# Designing a minibinder for a CheY-like receiver domain

The target is a CheY chemotaxis protein, or CheY-like receiver domain, from Hyphomicrobiales. Its site is a largely helical surface mixing hydrophobic and acidic side chains.

Target sequence: MMVQQARILLAENQPLVALDFEFALCDAGYEVLGPVGELTEGLRLAEKTRPDAAVLDVQLADGHVFPLARALMAAGVPIMFVTAHVAEERIWPATFRNCPRLGKPVDPQVFRRTAAAILAARDGGETAGVAVA

Starting binder, 84 residues: MKPRYELELAFDPDDPASRAAVDSVAGDVRYVVGHRIQVREEPDAVFFTFDNVTLDWMERLAEALLEKNPQARGRVAIIIRRLN

A model of the two together, with the target as the first chain:
């Protein structure tokens, strides 16, 4: 292992969808934190761990994911969203307009490339923010 | 040595409701792992081979399949077998 395995927080309330995403993330070499199906569980997990990135479904069993997304963003954790309603602009807070959004059903190659891209942007963005400046 | 598991979906081929249930469960397996899974079909069973997964993941898959397909209860036997 040349680098510590990246740890991805996964929030998805549908069990088969969660297994699909977990399978894809593990196959790409990431550790999955969760999956969690409830916002309250996701918030507890985010407090207890230091995820390197997060994959979030908008709709969780006990509400929308946005409070968790805000907490992760405040901690500098890059986020991607997966949702059945990617085109419904009225549900999206302006804060998250620059986060990648993937529509379900998700193309596996797009899913993997997007996860890799947000991780690379965190490493490059944090270091590149300093280096560019 | 990477873990290999087989998921067997066994059913009564002479019962149309059991055939329909197994087709639904098999479709959901393909959804989770995509188009590249190895599938073997026999008259009374469908087999899927999974590489590099844990027993816990396999057990959660079986549970989720039955939860999503309640009509399969009593019609489709889901069997997990370690291959290596």
């Amino acid at each position: 292992m040349m680098v510590q395995q990246a740890r991805i927080l996964l929030a998805e309330n549908q069990p088969l969808v969660a297994l699909d995403f977990e399978f894809a993330l593990c196959d790409a070499g990431y550790e999955v934190l969760g999956p969690v199906g409830e916002l309250t569980e996701g918030l507890r997990l985010a407090e207890k761990t230091r995820p390197d990135a997060a994959v979030l479904d908008v709709q969780l069993a006990d509400g929308h994911v946005f409070p968790l997304a805000r907490a992760l963003m405040a901690a500098g954790v890059p986020i991607m969203f997966v949702t059945a309603h990617v085109a419904e602009e009225r549900i999206w807070p302006a804060t998250f307009r620059n986060c990648p959004r993937l529509g379900k059903p998700v193309d596996p190659q797009v899913f993997r490339r997007t996860a890799a891209a947000i991780l690379a942007a965190r490493d490059g963005g944090e270091t590149a923010g300093v280096a560019v400046a | 040595m990477k873990p290999r598991y087989e998921l067997e979906l066994a059913f009564d081929p002479d019962d149309p409701a059991s055939r329909a249930a197994v087709d639904s469960v098999a479709g959901d397996v393909r959804y989770v792992v995509g188009h590249r899974i190895q599938v073997r079909e026999e008259p009374d069973a469908v087999f899927f081979t999974f590489d590099n997964v844990t027993l816990d993941w396999m057990e959660r898959l079986a549970e989720a399949l039955l939860e999503k397909n309640p009509q399969a209860r009593g019609r489709v036997a889901i069997i997990i077998r370690r291959l290596n």

All structures and binding effects here are computed, not measured. Each variant is made from, and compared with, the baseline: the best design so far.

## 1. D28E/V33M/V53L

Binder D28 touches target L16, while binder V33 and V53 touch target F23. Is this variant worth synthesizing for tighter binding?

No, predicted binding is far worse. No reliable pose emerges, leaving the responsible replacement unknown.

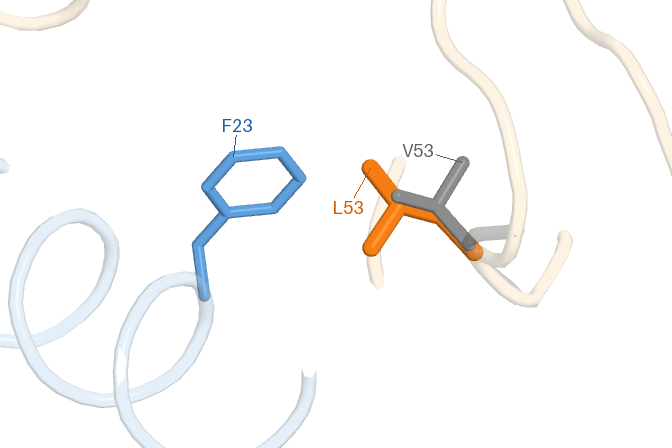
V53L near target F23, overlaid on the baseline pose, with the old side chain gray, the new orange and target residues blue. The close-ups each come from a single predicted structure, whose polar contacts are dashed; a bond that most other predictions lack is treated as absent in the text.

## 2. V32Y

V32, in the binder's first helix, meets target L16, L19 and D20. Does tyrosine push predicted affinity up or down?

Up, and this becomes the baseline. Y32 rests on target L16 and V17, binder V33 gains target D20, and binder D28 leaves L16. The ring probably covers this hydrophobic pair better.

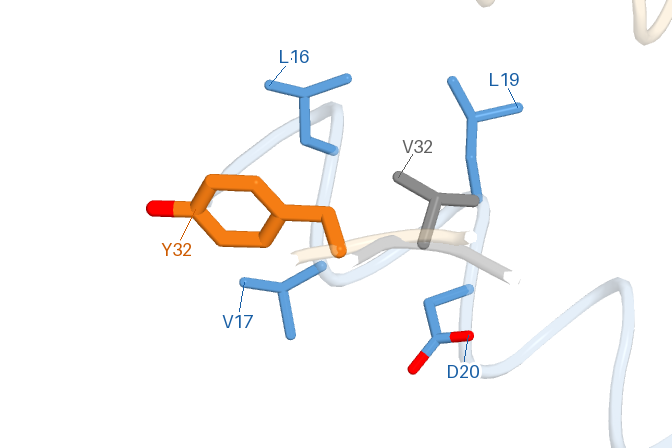
V32Y with target L16, V17, L19 and D20.

## 3. Y32V/V33K

Binder Y32 covers target L16 and V17; binder V33 touches target D20. Is modelled binding tightened or loosened?

Greatly loosened, with no dependable pose. Reverting position 32 presumably costs something, and lysine may suit the greasy surroundings poorly despite the nearby acid.

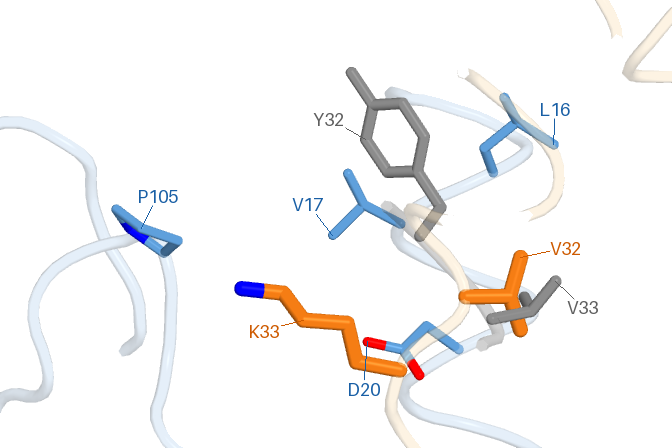
Y32V/V33K with target L16, V17, D20 and P105.

## 4. E8K/W57Q

Binder E8 has no lasting target contact. W57, in the second helix, packs against target L19, E22 and F23 and hydrogen-bonds to L19's backbone. Should this variant outperform the baseline?

Yes, in the prediction, and both replacements carry forward. K8 stays unengaged, while Q57 hydrogen-bonds to E22 and touches F23. Binder V33 and F50 gain F23, and binder H35 hydrogen-bonds to target D20. Removing the bulky indole may improve seating, though neither replacement is tested alone.

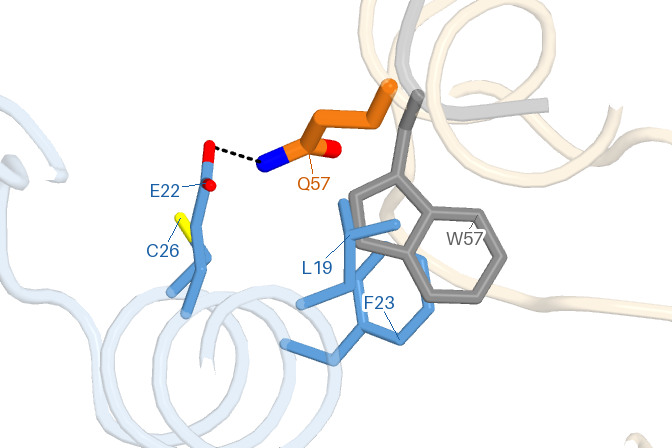
W57Q with target L19, E22, F23 and C26.

## 5. Y32W/V33R/Q57I

Binder Y32 contacts target L16 and V17, V33 contacts D20 and F23, and Q57 contacts E22 and F23. Does the variant gain or lose predicted affinity?

It loses heavily, and its placement is uncertain. Isoleucine cannot supply glutamine's hydrogen bond, and the larger residues may crowd the interface.

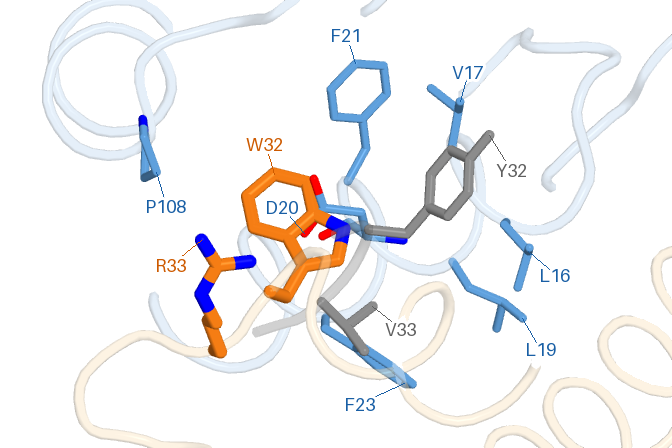
Y32W/V33R on the baseline pose, with target residues including L16, V17, D20 and F23.

## 6. Q57I/R60K/L61V

In the binder's second helix, Q57 hydrogen-bonds to target E22, R60 forms a salt bridge with it, and R60 and L61 touch target L19. Is this variant worth making?

No, it is expected to bind far worse and has no trustworthy pose. Disturbing both E22 partners while shortening a hydrophobic contact is a plausible cause.

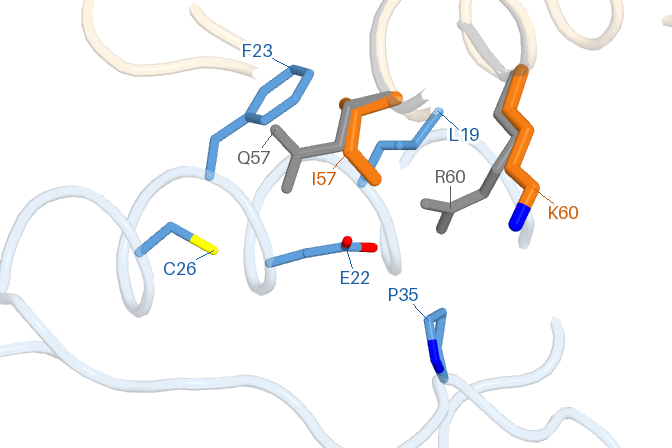
Q57I/R60K on the baseline pose, with target L19, E22, F23, C26 and P35.

## 7. Y32N/H35S/R60M

Binder Y32 covers target L16 and V17, loop residue H35 meets target D20 and P108, and R60 meets target L19 and E22. Which way does computed affinity move?

Sharply down, without a convincing pose. Two rings and a positive charge disappear together, and any of these losses could matter.

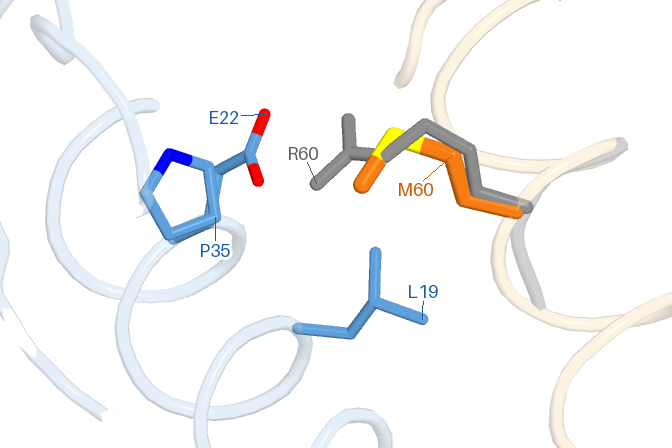
R60M on the baseline pose, with target L19, E22 and P35.

## 8. Q57R

Binder Q57 hydrogen-bonds to target E22 and touches target F23. Does arginine tighten or loosen predicted binding?

It loosens it greatly. R57 forms a salt bridge with E22 and keeps F23, so the contacts do not explain the drop. Matching charges is no guarantee of improvement.

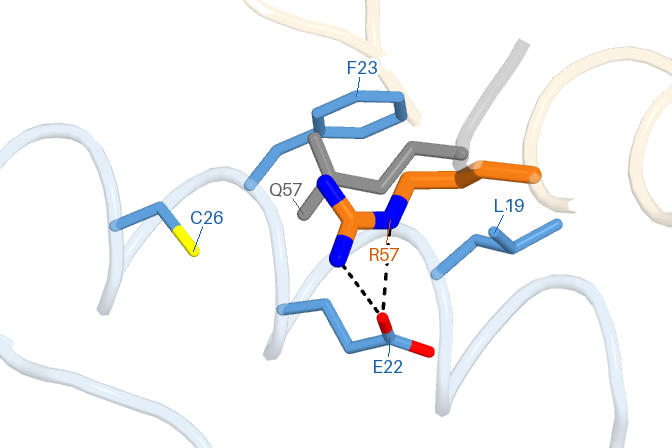
Q57R with target L19, E22, F23 and C26.

## 9. V22L/Y31R/V33F

In the binder's first helix, V22 and Y31 lack stable target contacts, while V33 touches target D20 and F23. Does this variant beat the baseline?

Yes, by a large predicted margin, and all three replacements carry forward. Binder L22 and R31 remain unengaged, but F33 spans target L16, L19, D20 and F23. Filling this mostly hydrophobic patch is the likeliest explanation, though F33 is not added alone.

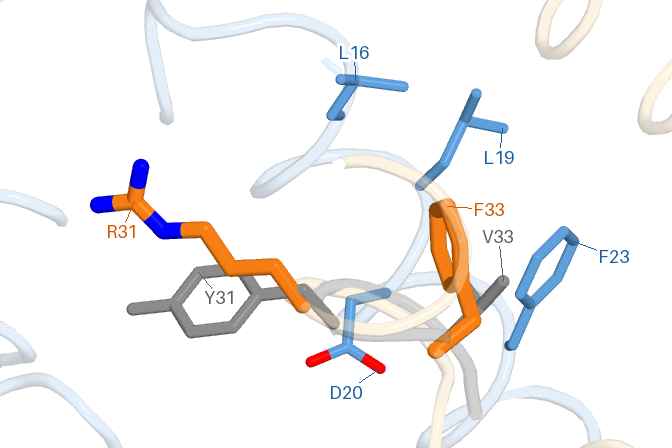
V33F/Y31R with target L16, L19, D20 and F23.

## 10. F33I/D51T

Binder F33 spans target L16, L19, D20 and F23; D51, on a binder strand, has no regular partner. Is computed affinity gained or lost?

Lost. T51 stays unengaged, and I33 reaches only D20 and F23. Binder H35 loses its bond to D20, and binder F50 leaves F23. Isoleucine may be too small for this patch.

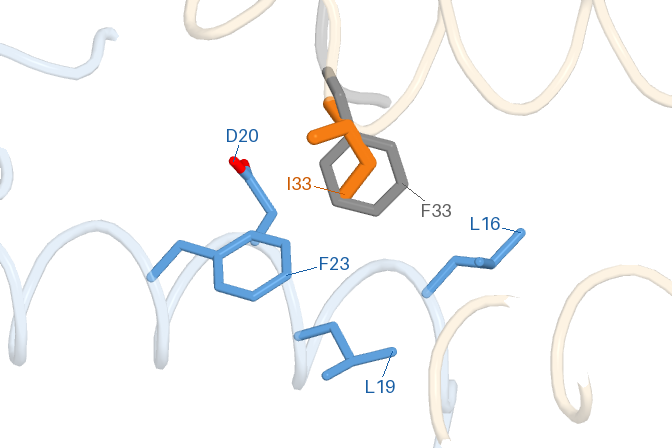
F33I with target L16, L19, D20 and F23.

## 11. D51N/V53I/A64Q

Binder D51 is unengaged, V53 touches target F23, and A64 touches target L16. Does this variant merit synthesis?

No, predicted binding is worse. I53 keeps F23, and Q64 extends to target P15 and L19. However, binder R36 switches its salt bridge from target D27 to D20, and binder F50 leaves F23. Added bulk may disturb the fit.

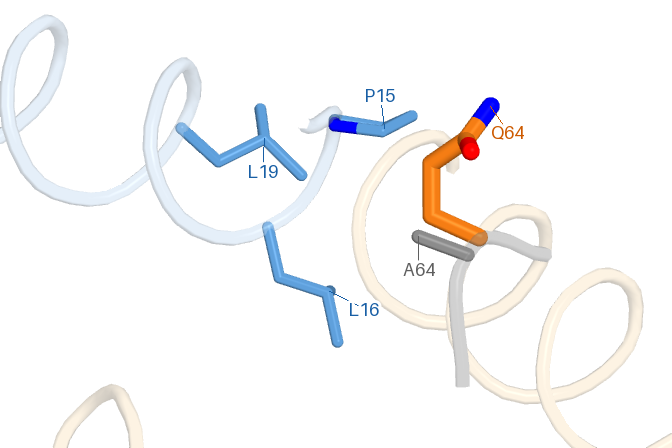
A64Q with target P15, L16 and L19.

## 12. R60A

Binder R60 lies against target L19 and pairs with target E22. Does alanine raise or lower expected affinity?

It lowers it. A60 still touches L19, and binder D28 regains target L16, but the salt bridge is gone. That charge pair probably contributes.

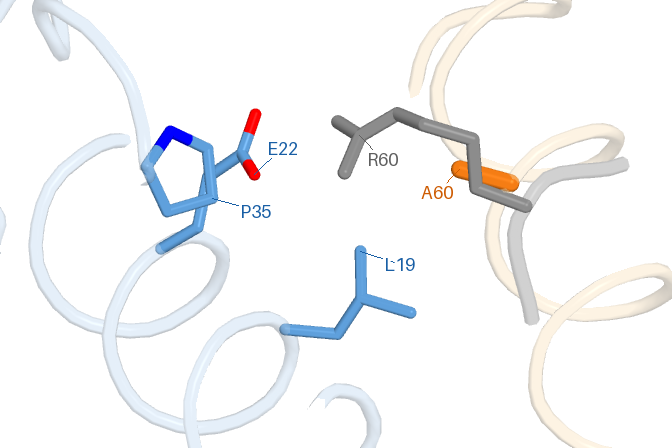
R60A with target L19, E22 and P35.

## 13. R36H

Binder loop residue R36 touches target F23 and forms a salt bridge with target D27. Is modelled binding tighter or looser with histidine?

Looser. H36 keeps F23, and binder K68 meets target L16, but the bridge disappears. Histidine, shorter and mostly neutral, seems a poor partner for D27.

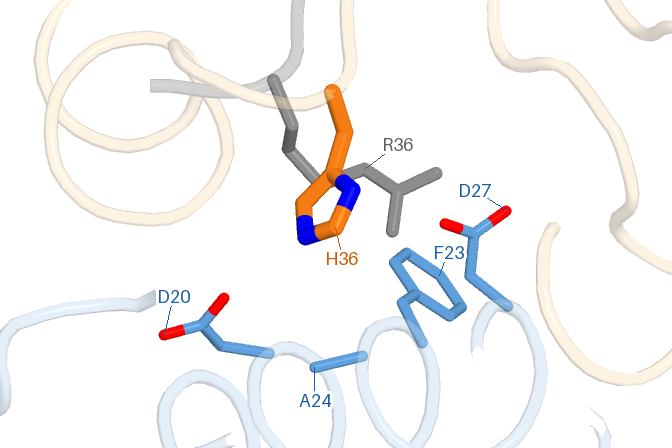
R36H with target D20, F23, A24 and D27.

## 14. D51L/A64V/E67R

Binder D51 is unengaged, A64 touches target L16, and E67 grazes target P15. Will this variant outperform the baseline?

No, it is predicted to underperform. V64 adds P15, while L51 and R67 find no stable partners. Binder R36 again trades target D27 for D20, and binder R60 leaves target L19. Both variants enlarging position 64 share the R36 switch, suggesting that small is preferable there.

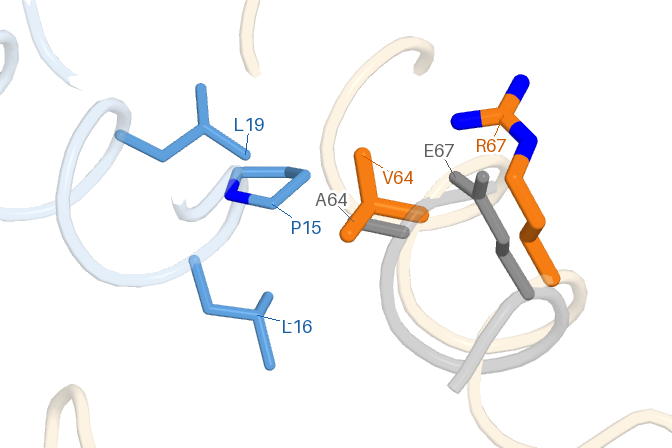
A64V/E67R with target P15, L16 and L19.

## 15. D51N

Binder D51 makes no persistent target contact. Does removing its charge gain or lose affinity?

Neither; predicted affinity is about the same, and the baseline stays. N51 is equally unengaged, so variant 11's decline probably comes from V53I, A64Q or both.

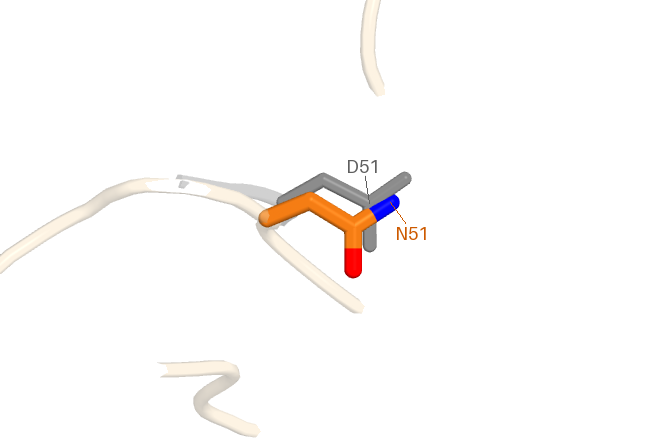
D51N, with no target residue close enough to draw.

## 16. V53T/L61R

Binder V53 packs against target F23, and binder L61 against target L19. Is this one worth synthesizing?

No, computed binding is far worse, and the pose shifts. T53 loses F23, while R61 meets it and pairs with target D20. Binder F33 leaves L19 and F23, and binder H35 loses its bond to D20. The new salt bridge apparently cannot offset the disrupted hydrophobic packing.

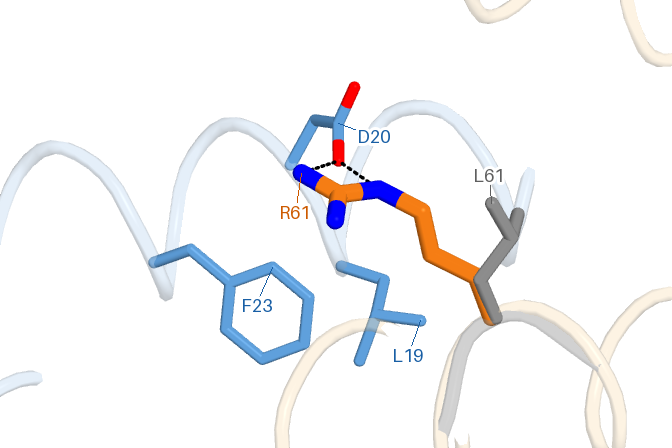
L61R with target L19, D20 and F23, the old binder overlaid on the new pose.

## 17. V53I/Q57S

Binder V53 and Q57 both touch target F23, and Q57 hydrogen-bonds to target E22. Does predicted affinity go up or down?

Far down. Both new residues keep F23, but S57 loses E22. Serine is probably too short, although isoleucine may share the blame.

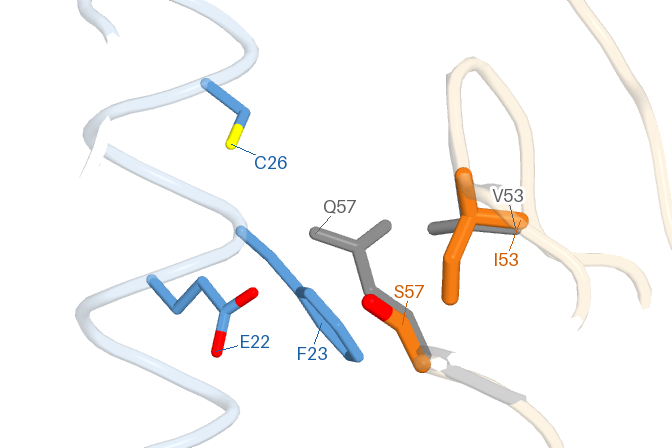
V53I/Q57S with target E22, F23 and C26.

## 18. H35R/R36F/L65R

Binder H35 meets target D20 and P108, R36 meets F23 and D27, and L65 meets L16. Is expected binding tightened or loosened?

Greatly loosened, with no credible pose. Phenylalanine cannot form the D27 salt bridge, and arginine at 65 puts charge beside a hydrophobic residue; either could hurt.

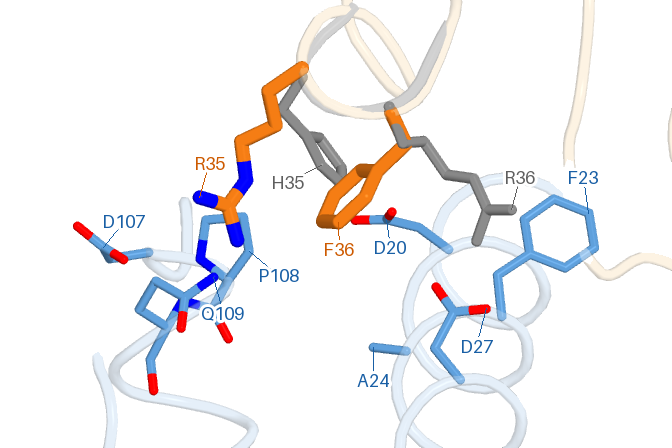
H35R/R36F on the baseline pose, with target residues including D20, F23, D27 and P108.

## The best design

Variant 9 is best overall, carrying E8K/V22L/Y31R/V32Y/V33F/W57Q. It is predicted to bind far better than the start, with a confidently modelled interface.

Final sequence: MKPRYELKLAFDPDDPASRAALDSVAGDVRRYFGHRIQVREEPDAVFFTFDNVTLDQMERLAEALLEKNPQARGRVAIIIRRLN

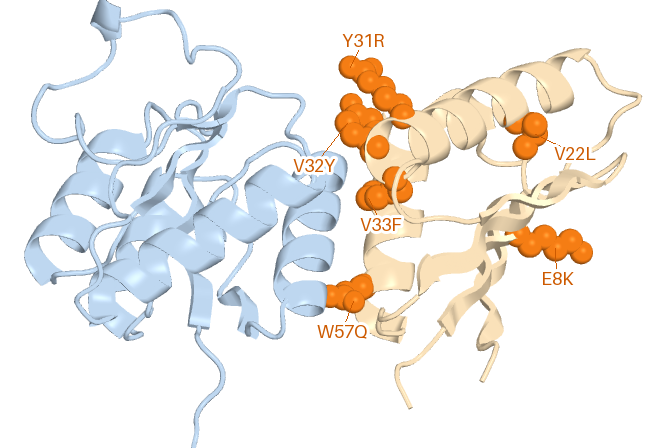
The final complex, with target pale blue, binder pale orange and changed side chains as orange spheres.

## What this target wants

The predictions favor hydrophobic coverage of target L16, V17, L19 and F23. Binder Y32 and F33 supply aromatic rings, supported by F50, V53, L61, a small A64 and L65.

They also favor specific partners for the target's acids: binder H35 for D20, Q57 and R60 for E22, and R36 and N52 for D27. Arginine is preferred at 36 and 60, and a neutral amide at 57.

The predictions discourage arginine at 57 and removing either salt bridge. Less certainly, since these replacements come in combinations, they argue against shrinking F33, enlarging V53 or A64, and placing positive charge at binder positions 33, 61 or 65.